Biochemist: The target is a multiubiquitin domain-containing protein from Actinomycetota: MENEKPGKGNDKPGSPGGGNGPKPVTIFVNTIAHQVAKDDISYEDVVHLAYPEGHGGQNPGYTVLYERANGNKAGSLGPGQSVKAKDGMIFDVTPTNLS

The starting nanobody, numbered sequentially along its chain, is: QVQLVESGGGLVQAGGSLRLSCAASGRTSSLMITGWFRQAPGKEREFVAAINLSDGSTYYADSVKGRFTISRDNAKNTVYLQMNSLKPEDTAVYYCAAMIMITTEVPRESDYLYWGQGTQVTVSS

This is the structural model for those sequences.
């Protein structure tokens, strides 16, 4: 496969033709590292990162818990909620198995 | 969240060119990679090209290298696929798709969270 690793960050301030791209940060979802935009990340986004092919057949519920790199700011996300993605954030995503 | 709308498809003779556009709206600042897939009748959907919106790196399927060029205009939230030297084998529905993360491996189709509805490209001999 020809997927060459992208270079680190943007070297040039402002791009005349393309504009500045999103700045990546690293987060961990169920222990797997992902580079995502340094911006709000939603419940739905985090669930997709954890289970990109899905987990249940119908709108299954998920418990989404998170903490920041320093460990002091823990929280949870429900459907429709978002949190600013910051470098080193850890997310735990588990199905609720509601029936 | 994010909507993707493709445009620019149509009928073109072999050897001709088309430019497809993928306009994103909604929470577009979360998008990290935008790419194109295509599906011909009776075939599985296949990867065509992708661009990393953060650093501009591009990726192409072998079947289109040298003929197709993917590009971006982040200010317009739009990604383009310039298709040159078109062949009848390029006939397909072309789908724009987007990911919210960067990977170090070749992205799988399931890694793309957002999808457009597709635009038909027909290349006649």
């Amino acid at each position: 496969m020809e997927n060459e690793k992208p270079g680190k960050g943007n070297d040039k301030p402002g791009s005349p033709g393309g504009g500045n791209g999103p700045k990546p940060v690293t987060i961990f979802v169920n222990t797997i590292a992902h580079q995502v935009a340094k911006d709000d990340i939603s419940y739905e986004d985090v669930v997709h990162l954890a289970y990109p092919e899905g987990h249940g057949g119908q709108n299954p519920g998920y418990t989404v818990l998170y903490e920041r790199a320093n460990g002091n700011k823990a929280g949870s996300l429900g459907p429709g909620q978002s949190v600013k993605a910051k470098d080193g954030m850890i997310f735990d995503v588990t199905p609720t198995n509601l029936s | 969240q994010v909507q993707l709308v493709e445009s620019g498809g149509g009928l073109v003779q072999a050897g001709g060119s088309l430019r497809l556009s993928c306009a994103a709206s909604g929470r577009t600042s979360s998008l990290m990679i935008t790419g194109w897939f295509r599906q011909a009748p009776g075939k599985e959907r296949e990867f065509v090209a992708a661009i990393n919106l953060s650093d501009g790196s591009t990726y192409y399927a072998d079947s289109v290298k040298g003929r197709f060029t993917i590009s971006r205009d982040n200010a317009k939230n739009t990604v383009y696929l310039q298709m040159n030297s078109l062949k009848p084998e390029d006939t397909a529905v072309y789908y724009c798709a987007a990911m919210i993360m960067i990977t170090t491996e070749v992205p799988r189709e399931s890694d793309y969270l957002y999808w457009g509805q597709g635009t038909q490209v027909t290349v006649s001999s």

Structural biologist: Every structure and binding outcome here is a computed prediction, not a measurement.

Biochemist: The first variant combines I102N and L113Q in the binder's CDR3. Ile102 makes a backbone hydrogen bond with target Gln35, and Leu113 rests against target His48. What happens?

Structural biologist: The modelled interaction gets weaker. Asn102 keeps the backbone bond and adds another to Gln35, while Gln113 hydrogen-bonds to target Asp45 and His48. These bonds may not repay the cost of taking polar groups out of water.

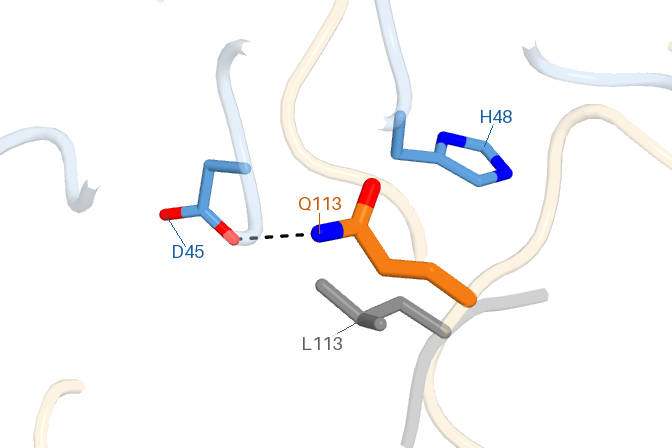
Close-up of L113Q with target Asp45 and His48, showing the old side chain in gray, the new one in orange and target residues in blue. In every panel, a dashed line is a polar contact in that particular model; the text goes by what most predictions agree on, which may be fewer bonds.

Biochemist: What about R27Y with M101I? In CDR1, Arg27 forms a salt bridge with target Asp45 and bonds to the backbone of target Asp40. Met101, in CDR3, touches target Leu49.

Structural biologist: This ranks far below the start. No reliable binding arrangement emerges, so I can't tell which mutation is responsible.

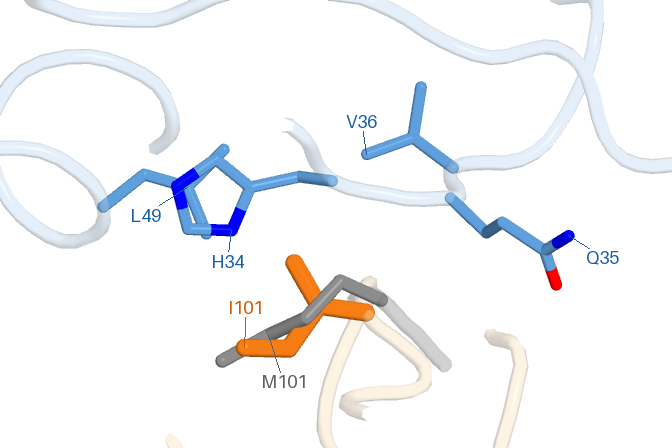
Close-up of M101I with target His34, Gln35, Val36 and Leu49.

Biochemist: And L31Y with I100H? Leu31 in CDR1 grazes target Pro22, and Ile100 in CDR3 lies against target Asp45 and Leu49.

Structural biologist: It is a much poorer predicted binder, and its placement is uncertain. A polar ring may suit the spot beside Leu49 badly, though the bulky Tyr31 could also be the cause.

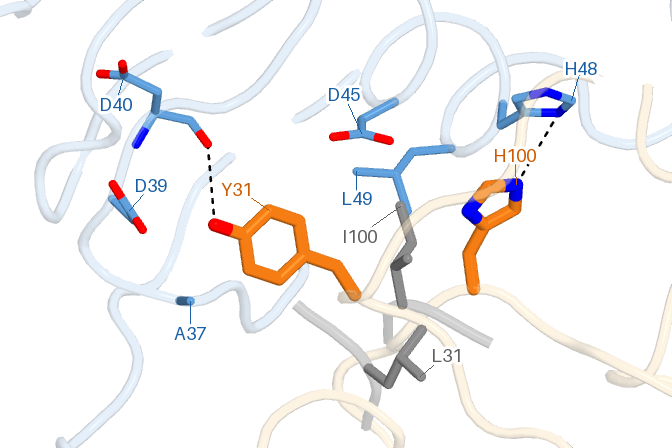
Close-up of I100H and L31Y with target Ala37, Asp39, Asp40, Asp45, His48 and Leu49.

Biochemist: Suppose R27A removes the arginine that pairs with target Asp45, and L31I alters the leucine near target Pro22.

Structural biologist: The variant scores about level with the start. The binder repositions, Ala27 has no lasting contact, and Ile31 still only brushes Pro22. The salt bridge seems dispensable here, so its loss alone probably doesn't explain the Tyr27 variant.

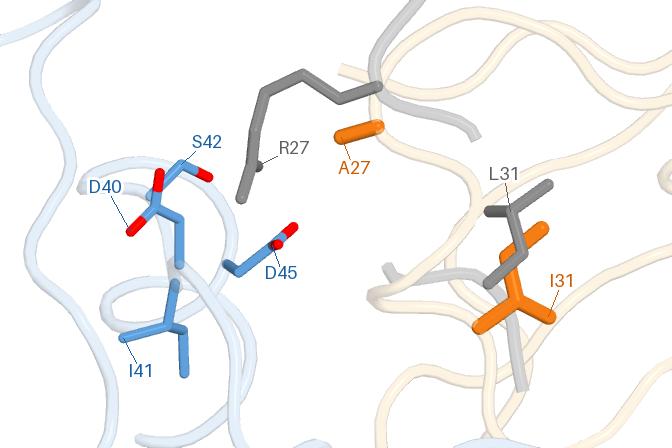
Close-up of R27A and L31I with target Asp40, Ile41, Ser42 and Asp45.

Biochemist: How does M101T fare alone, replacing the methionine against target Leu49?

Structural biologist: The modelled interaction gets stronger, making this the running best. Thr101 still touches Leu49 and now also contacts and hydrogen-bonds to target His34. The binder shifts, and its Tyr114 loses a bond to target Asp45. Threonine probably fits because it offers a methyl to the leucine and a hydroxyl to the histidine.

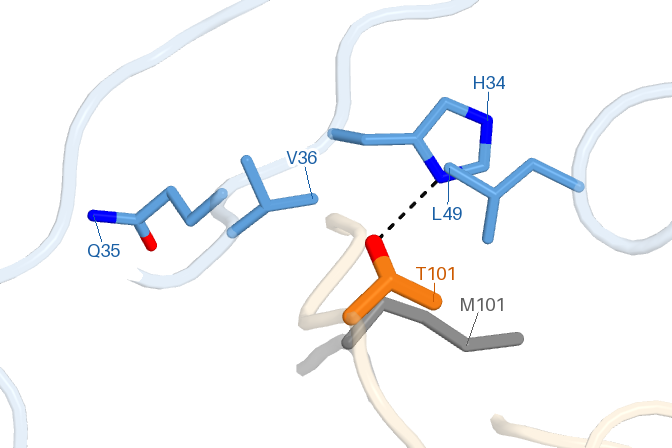
Close-up of M101T with target His34, Gln35, Val36 and Leu49.

Biochemist: On that background come L53F and Y112R. Leu53 in CDR2 sits against target Pro22, and Tyr112 in CDR3 skims target His48.

Structural biologist: They rank far lower, with no dependable model of the complex. The ring might crowd Pro22, or the arginine might unsettle CDR3, but the two can't be separated.

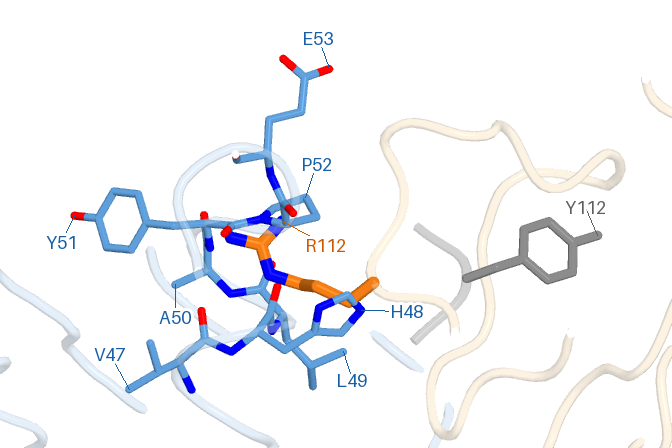
Close-up of Y112R, laid onto the earlier design's pose, with target residues Val47 through Glu53.

Biochemist: What of S57L, at a CDR2 serine with no consistent target contact?

Structural biologist: The ranking is essentially unchanged. Leu57 finds no partner either, and binder Asn74 loses a bond to the backbone of target Asn20. A hydrophobic group presumably gains little with nothing to cover.

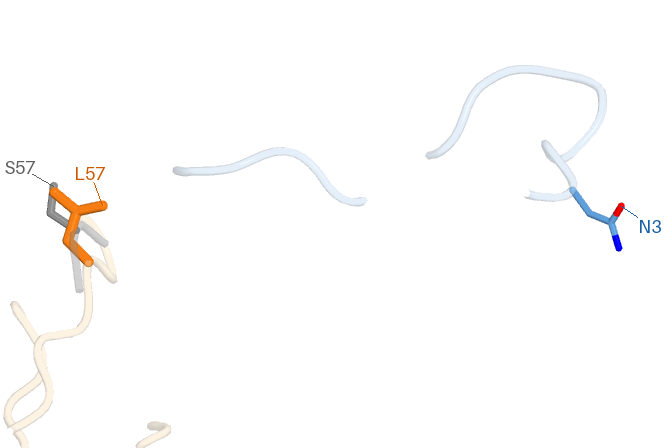
Close-up of S57L with target Asn3.

Biochemist: Now S30I with T103I. Ser30 in CDR1 lightly touches target Ala37, and Thr103 in CDR3 leans on target His34.

Structural biologist: This is a better predicted binder and becomes the running best, keeping Thr101. The binder adjusts, with Ile30 against target Asp39 and Ile103 only brushing target Ala33 and His34. More buried surface at position 30 is a plausible reason, but neither mutation is tested alone.

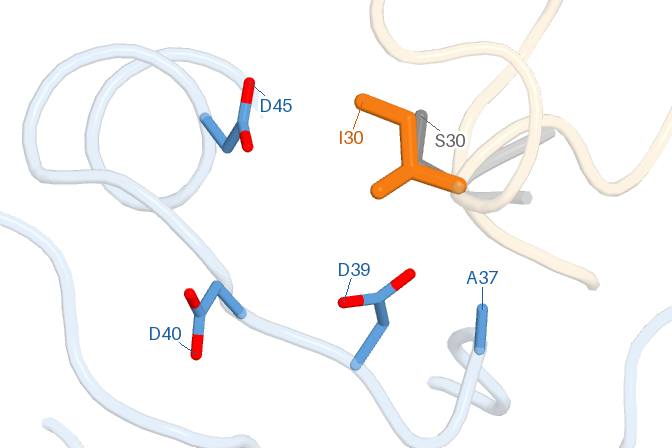
Close-up of S30I with target Ala37, Asp39, Asp40 and Asp45.

Biochemist: What does Y112H do, given the tyrosine's faint contact with target His48?

Structural biologist: It scores below the running best. His112 makes no stable contact, the binder moves, and its Arg108 loses a salt bridge with target Glu53. The tyrosine may help by supporting the shape of CDR3, which would also fit the Arg112 variant.

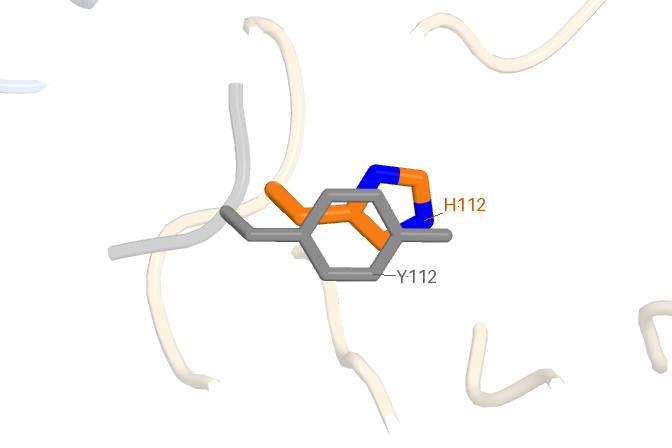
Close-up of Y112H, with no target residue near enough to be drawn.

Biochemist: Consider S54K with V106D. Ser54 in CDR2 touches target Pro22 and bonds to its backbone, while Val106 in CDR3 has no regular partner.

Structural biologist: The modelled interaction gets much weaker. Lys54 only grazes target Gly17, Asn20 and Pro24, and Asp106 stays unengaged. As the binder shifts, its Met32 and Leu53 both leave Pro22, and its Arg27 swaps target Asp45 for Asp39. Lysine may be too long for this spot, although Asp106 could contribute.

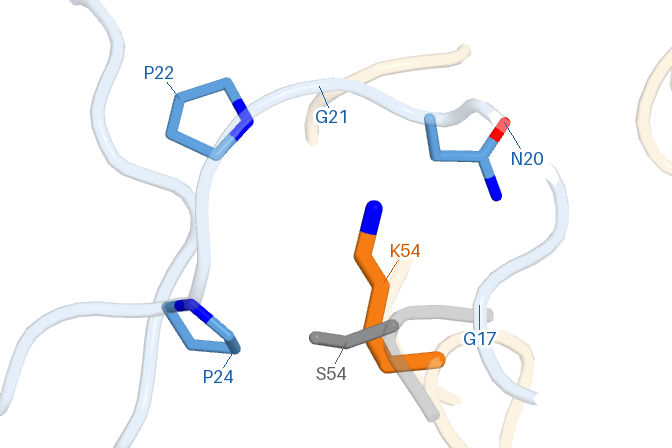
Close-up of S54K with target Gly17, Asn20, Gly21, Pro22 and Pro24.

Biochemist: And L31I by itself, at the leucine just reaching target Pro22?

Structural biologist: It ranks about level with the running best. Ile31 makes the same marginal contact, as one might expect of an isomer. Binder Tyr59 picks up target Gly7, with no evident benefit.

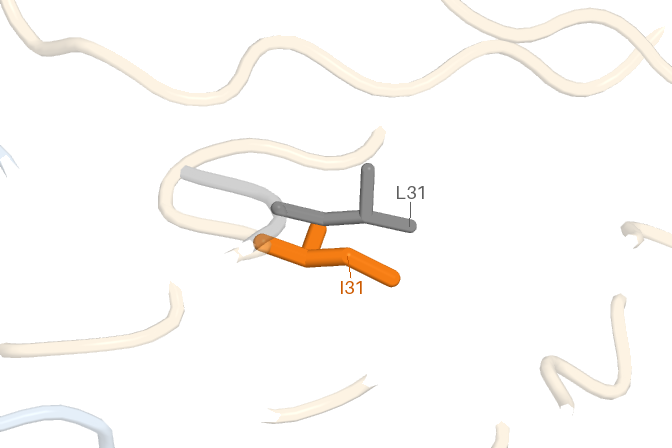
Close-up of L31I, with no target residue within drawing range.

Biochemist: Take R27N with S54N, changing the residues that bond to target Asp40 and Asp45, and to target Pro22.

Structural biologist: That scores far lower. Asn27 merely brushes target Asp39, and Asn54 skims target Pro22 and Pro24. In the altered pose, binder Ser110 gains target Pro52, but binder Leu53 loses Pro22. Since alanine is tolerated at 27 in the starting design, I suspect the larger residue at 54, without proof.

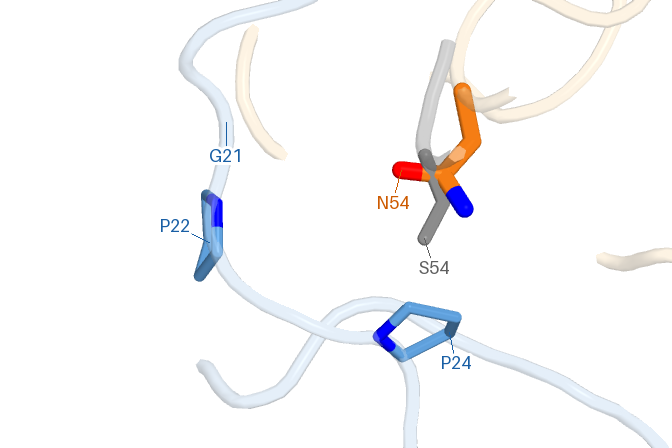
Close-up of S54N with target Gly21, Pro22 and Pro24.

Biochemist: How about I100V with D111Y in CDR3? Ile100 contacts target Asp45 and Leu49, and Asp111 has a backbone hydrogen bond with target His48.

Structural biologist: The pair ranks higher and joins Ile30, Thr101 and Ile103 in the new running best. Val100 keeps the isoleucine's partners, and Tyr111 lies against target Pro52. The binder resettles so that its Ile30 meets target Ile41, its Ile102 rests on target Gln35, and its Ser110 makes a backbone bond with His48. Aromatic rings pair well with proline, and removing a negative charge near an acidic surface may help, but so may the smaller valine.

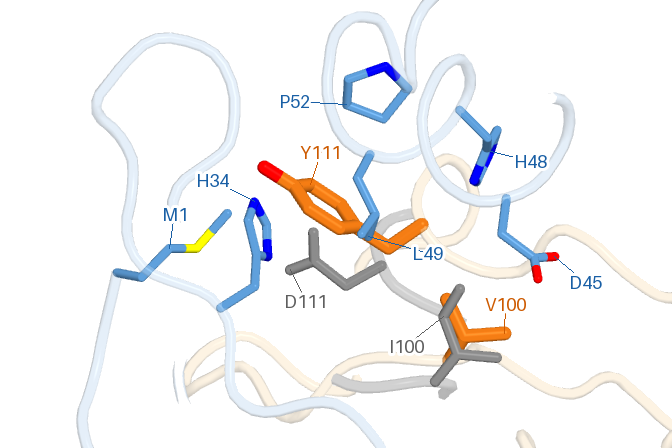
Close-up of I100V and D111Y with target His34, Asp45, His48, Leu49 and Pro52.

Biochemist: Does L31I, still at the fringe of target Pro22, behave differently on this background?

Structural biologist: Predicted binding stays much the same. Ile31 again hardly reaches Pro22, and a new bond from binder Gln1 to target Ser42 makes no clear difference. Leu31 stays.

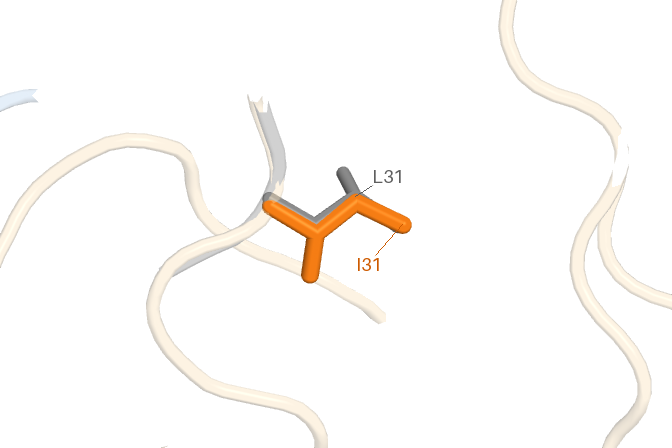
Close-up of L31I, with no target residue close enough to appear.

Biochemist: What about V100E, where the valine sits against target Asp45 and Leu49?

Structural biologist: It is a far poorer predicted binder, with no convincing docked position. Glutamate would put a negative charge beside Asp45 and against a hydrophobic leucine. With the His100 variant, this suggests the site needs a nonpolar side chain.

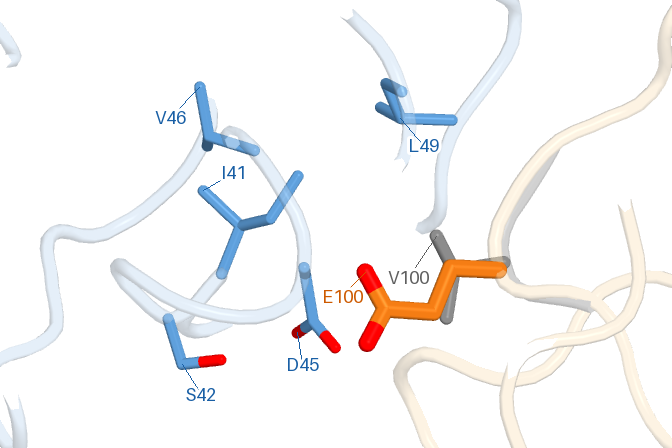
Close-up of V100E, laid onto the earlier design's pose, with target Ile41, Ser42, Asp45, Val46 and Leu49.

Biochemist: And S54A, removing the hydroxyl from the serine that bonds to the backbone of target Pro22?

Structural biologist: It scores roughly the same. Ala54 still touches Pro22 without the bond. The binder shifts, its framework Arg72 pairs with target Asp11, and its Asn74 and Ala75 make backbone bonds to target Gly18. That glycine-rich stretch is probably flexible, so I give those contacts little weight. Set beside lysine and asparagine, alanine suggests that small size matters more than hydrogen bonding at 54.

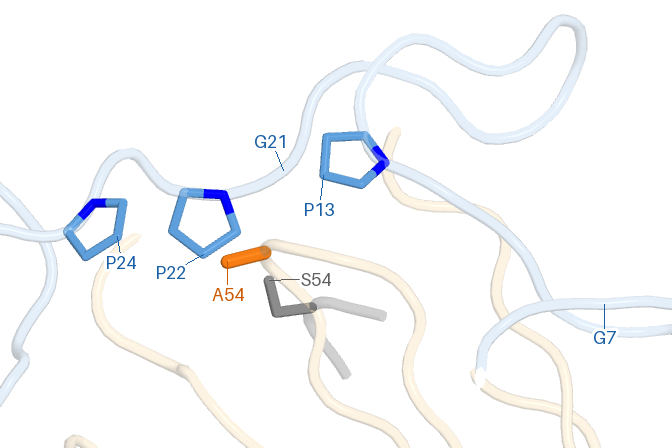
Close-up of S54A with target Gly21, Pro22 and Pro24.

Biochemist: What follows from L113F, at the leucine against target His48?

Structural biologist: The ranking holds about steady. Phe113 contacts target Glu44 as well as His48, and binder Asn74 gains a backbone bond to target Gly18. There seems to be room for a ring, but little reward.

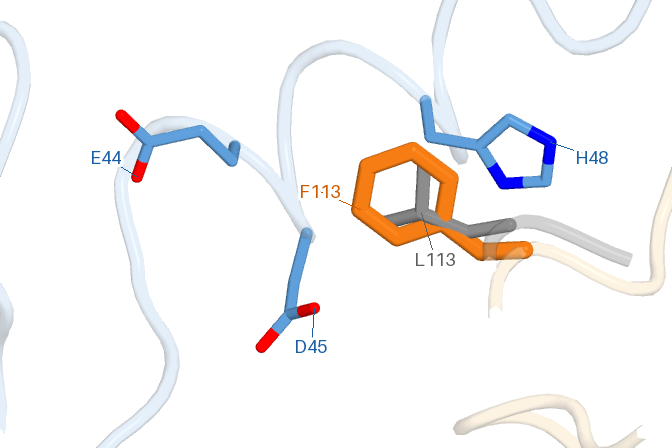
Close-up of L113F with target Glu44, Asp45 and His48.

Biochemist: Then I30R with M32L in CDR1. Ile30 touches target Ile41, and Met32 spans target Pro22, Pro24, Val36 and Ala37.

Structural biologist: The modelled interaction is much weaker. Arg30 bonds to target Ser42 and pairs with target Asp45, while binder Arg27 switches its salt bridge to target Asp40. Leu32 misses Pro24, binder Ser54 loses its packing with Pro22, and binder Thr101 its packing with target His34. The new charge pairs apparently can't replace that close fit, whichever mutation disturbs it.

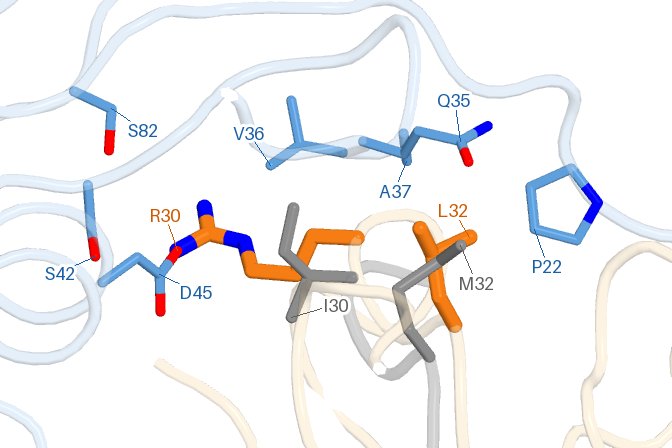
Close-up of M32L and I30R with target Pro22, Val36, Ala37, Ser42 and Asp45.

Biochemist: And Y111V with L113S, replacing the residues against target Pro52 and His48 respectively?

Structural biologist: The variant ranks about even with the running best. Val111 only grazes His48 and Pro52, and Ser113 hydrogen-bonds to His48. The binder moves, its Arg27 trades target Asp45 for Asp39, and its Ile30 leaves target Ile41. The contacts don't explain the level result, but neither the ring at 111 nor a hydrophobic residue at 113 looks essential.

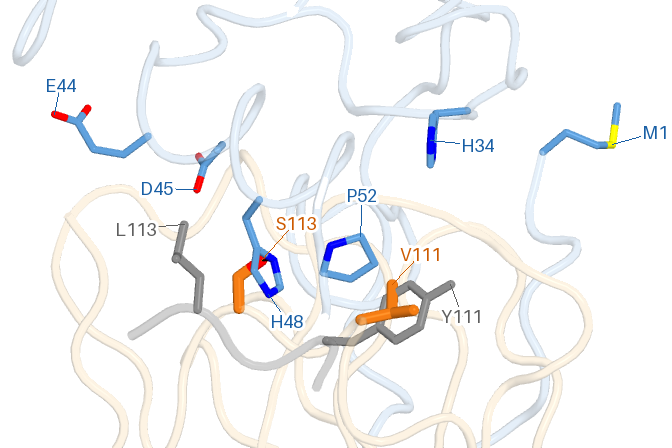
Close-up of Y111V and L113S with target Glu44, Asp45, His48 and Pro52.

Biochemist: Which design is best overall?

Structural biologist: The one carrying S30I, I100V, M101T, T103I and D111Y. It ranks far above the start, with a confidently predicted interface, and its sequence is: QVQLVESGGGLVQAGGSLRLSCAASGRTSILMITGWFRQAPGKEREFVAAINLSDGSTYYADSVKGRFTISRDNAKNTVYLQMNSLKPEDTAVYYCAAMVTIITEVPRESYYLYWGQGTQVTVSS

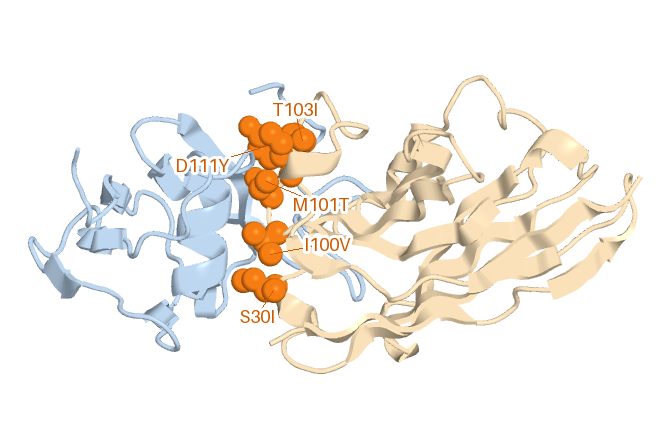
The whole final complex, with the target in pale blue, the binder in pale orange and side chains that differ from the start as orange spheres.

Biochemist: So what does this target want from a binder?

Structural biologist: The predictions favor a close, largely nonpolar fit. In CDR3, that means valine or isoleucine at 100 against target Asp45 and Leu49, and threonine at 101 between target His34 and Leu49, the only gain traced to a single mutation. Binder Ile102 pairs its backbone with target Gln35, while binder Arg108 and Ser110 engage target Glu53. An uncharged residue at 111 near target Pro52 appears suitable, and Tyr112 is worth keeping.

Around target Pro22, the favored set is binder Met32, Leu53 and a small serine or alanine at 54, with binder Ile30 further along against target Ile41. Much of that evidence comes from paired mutations. Binder Arg27 can reach the target's aspartates, though its salt bridge looks optional, and positions 57 and 113 allow some variety.

The predictions argue against a negative charge at 100 and, less certainly, against histidine there, larger residues at 53 or 54, and trading hydrophobic contacts for extra hydrogen bonds or salt bridges.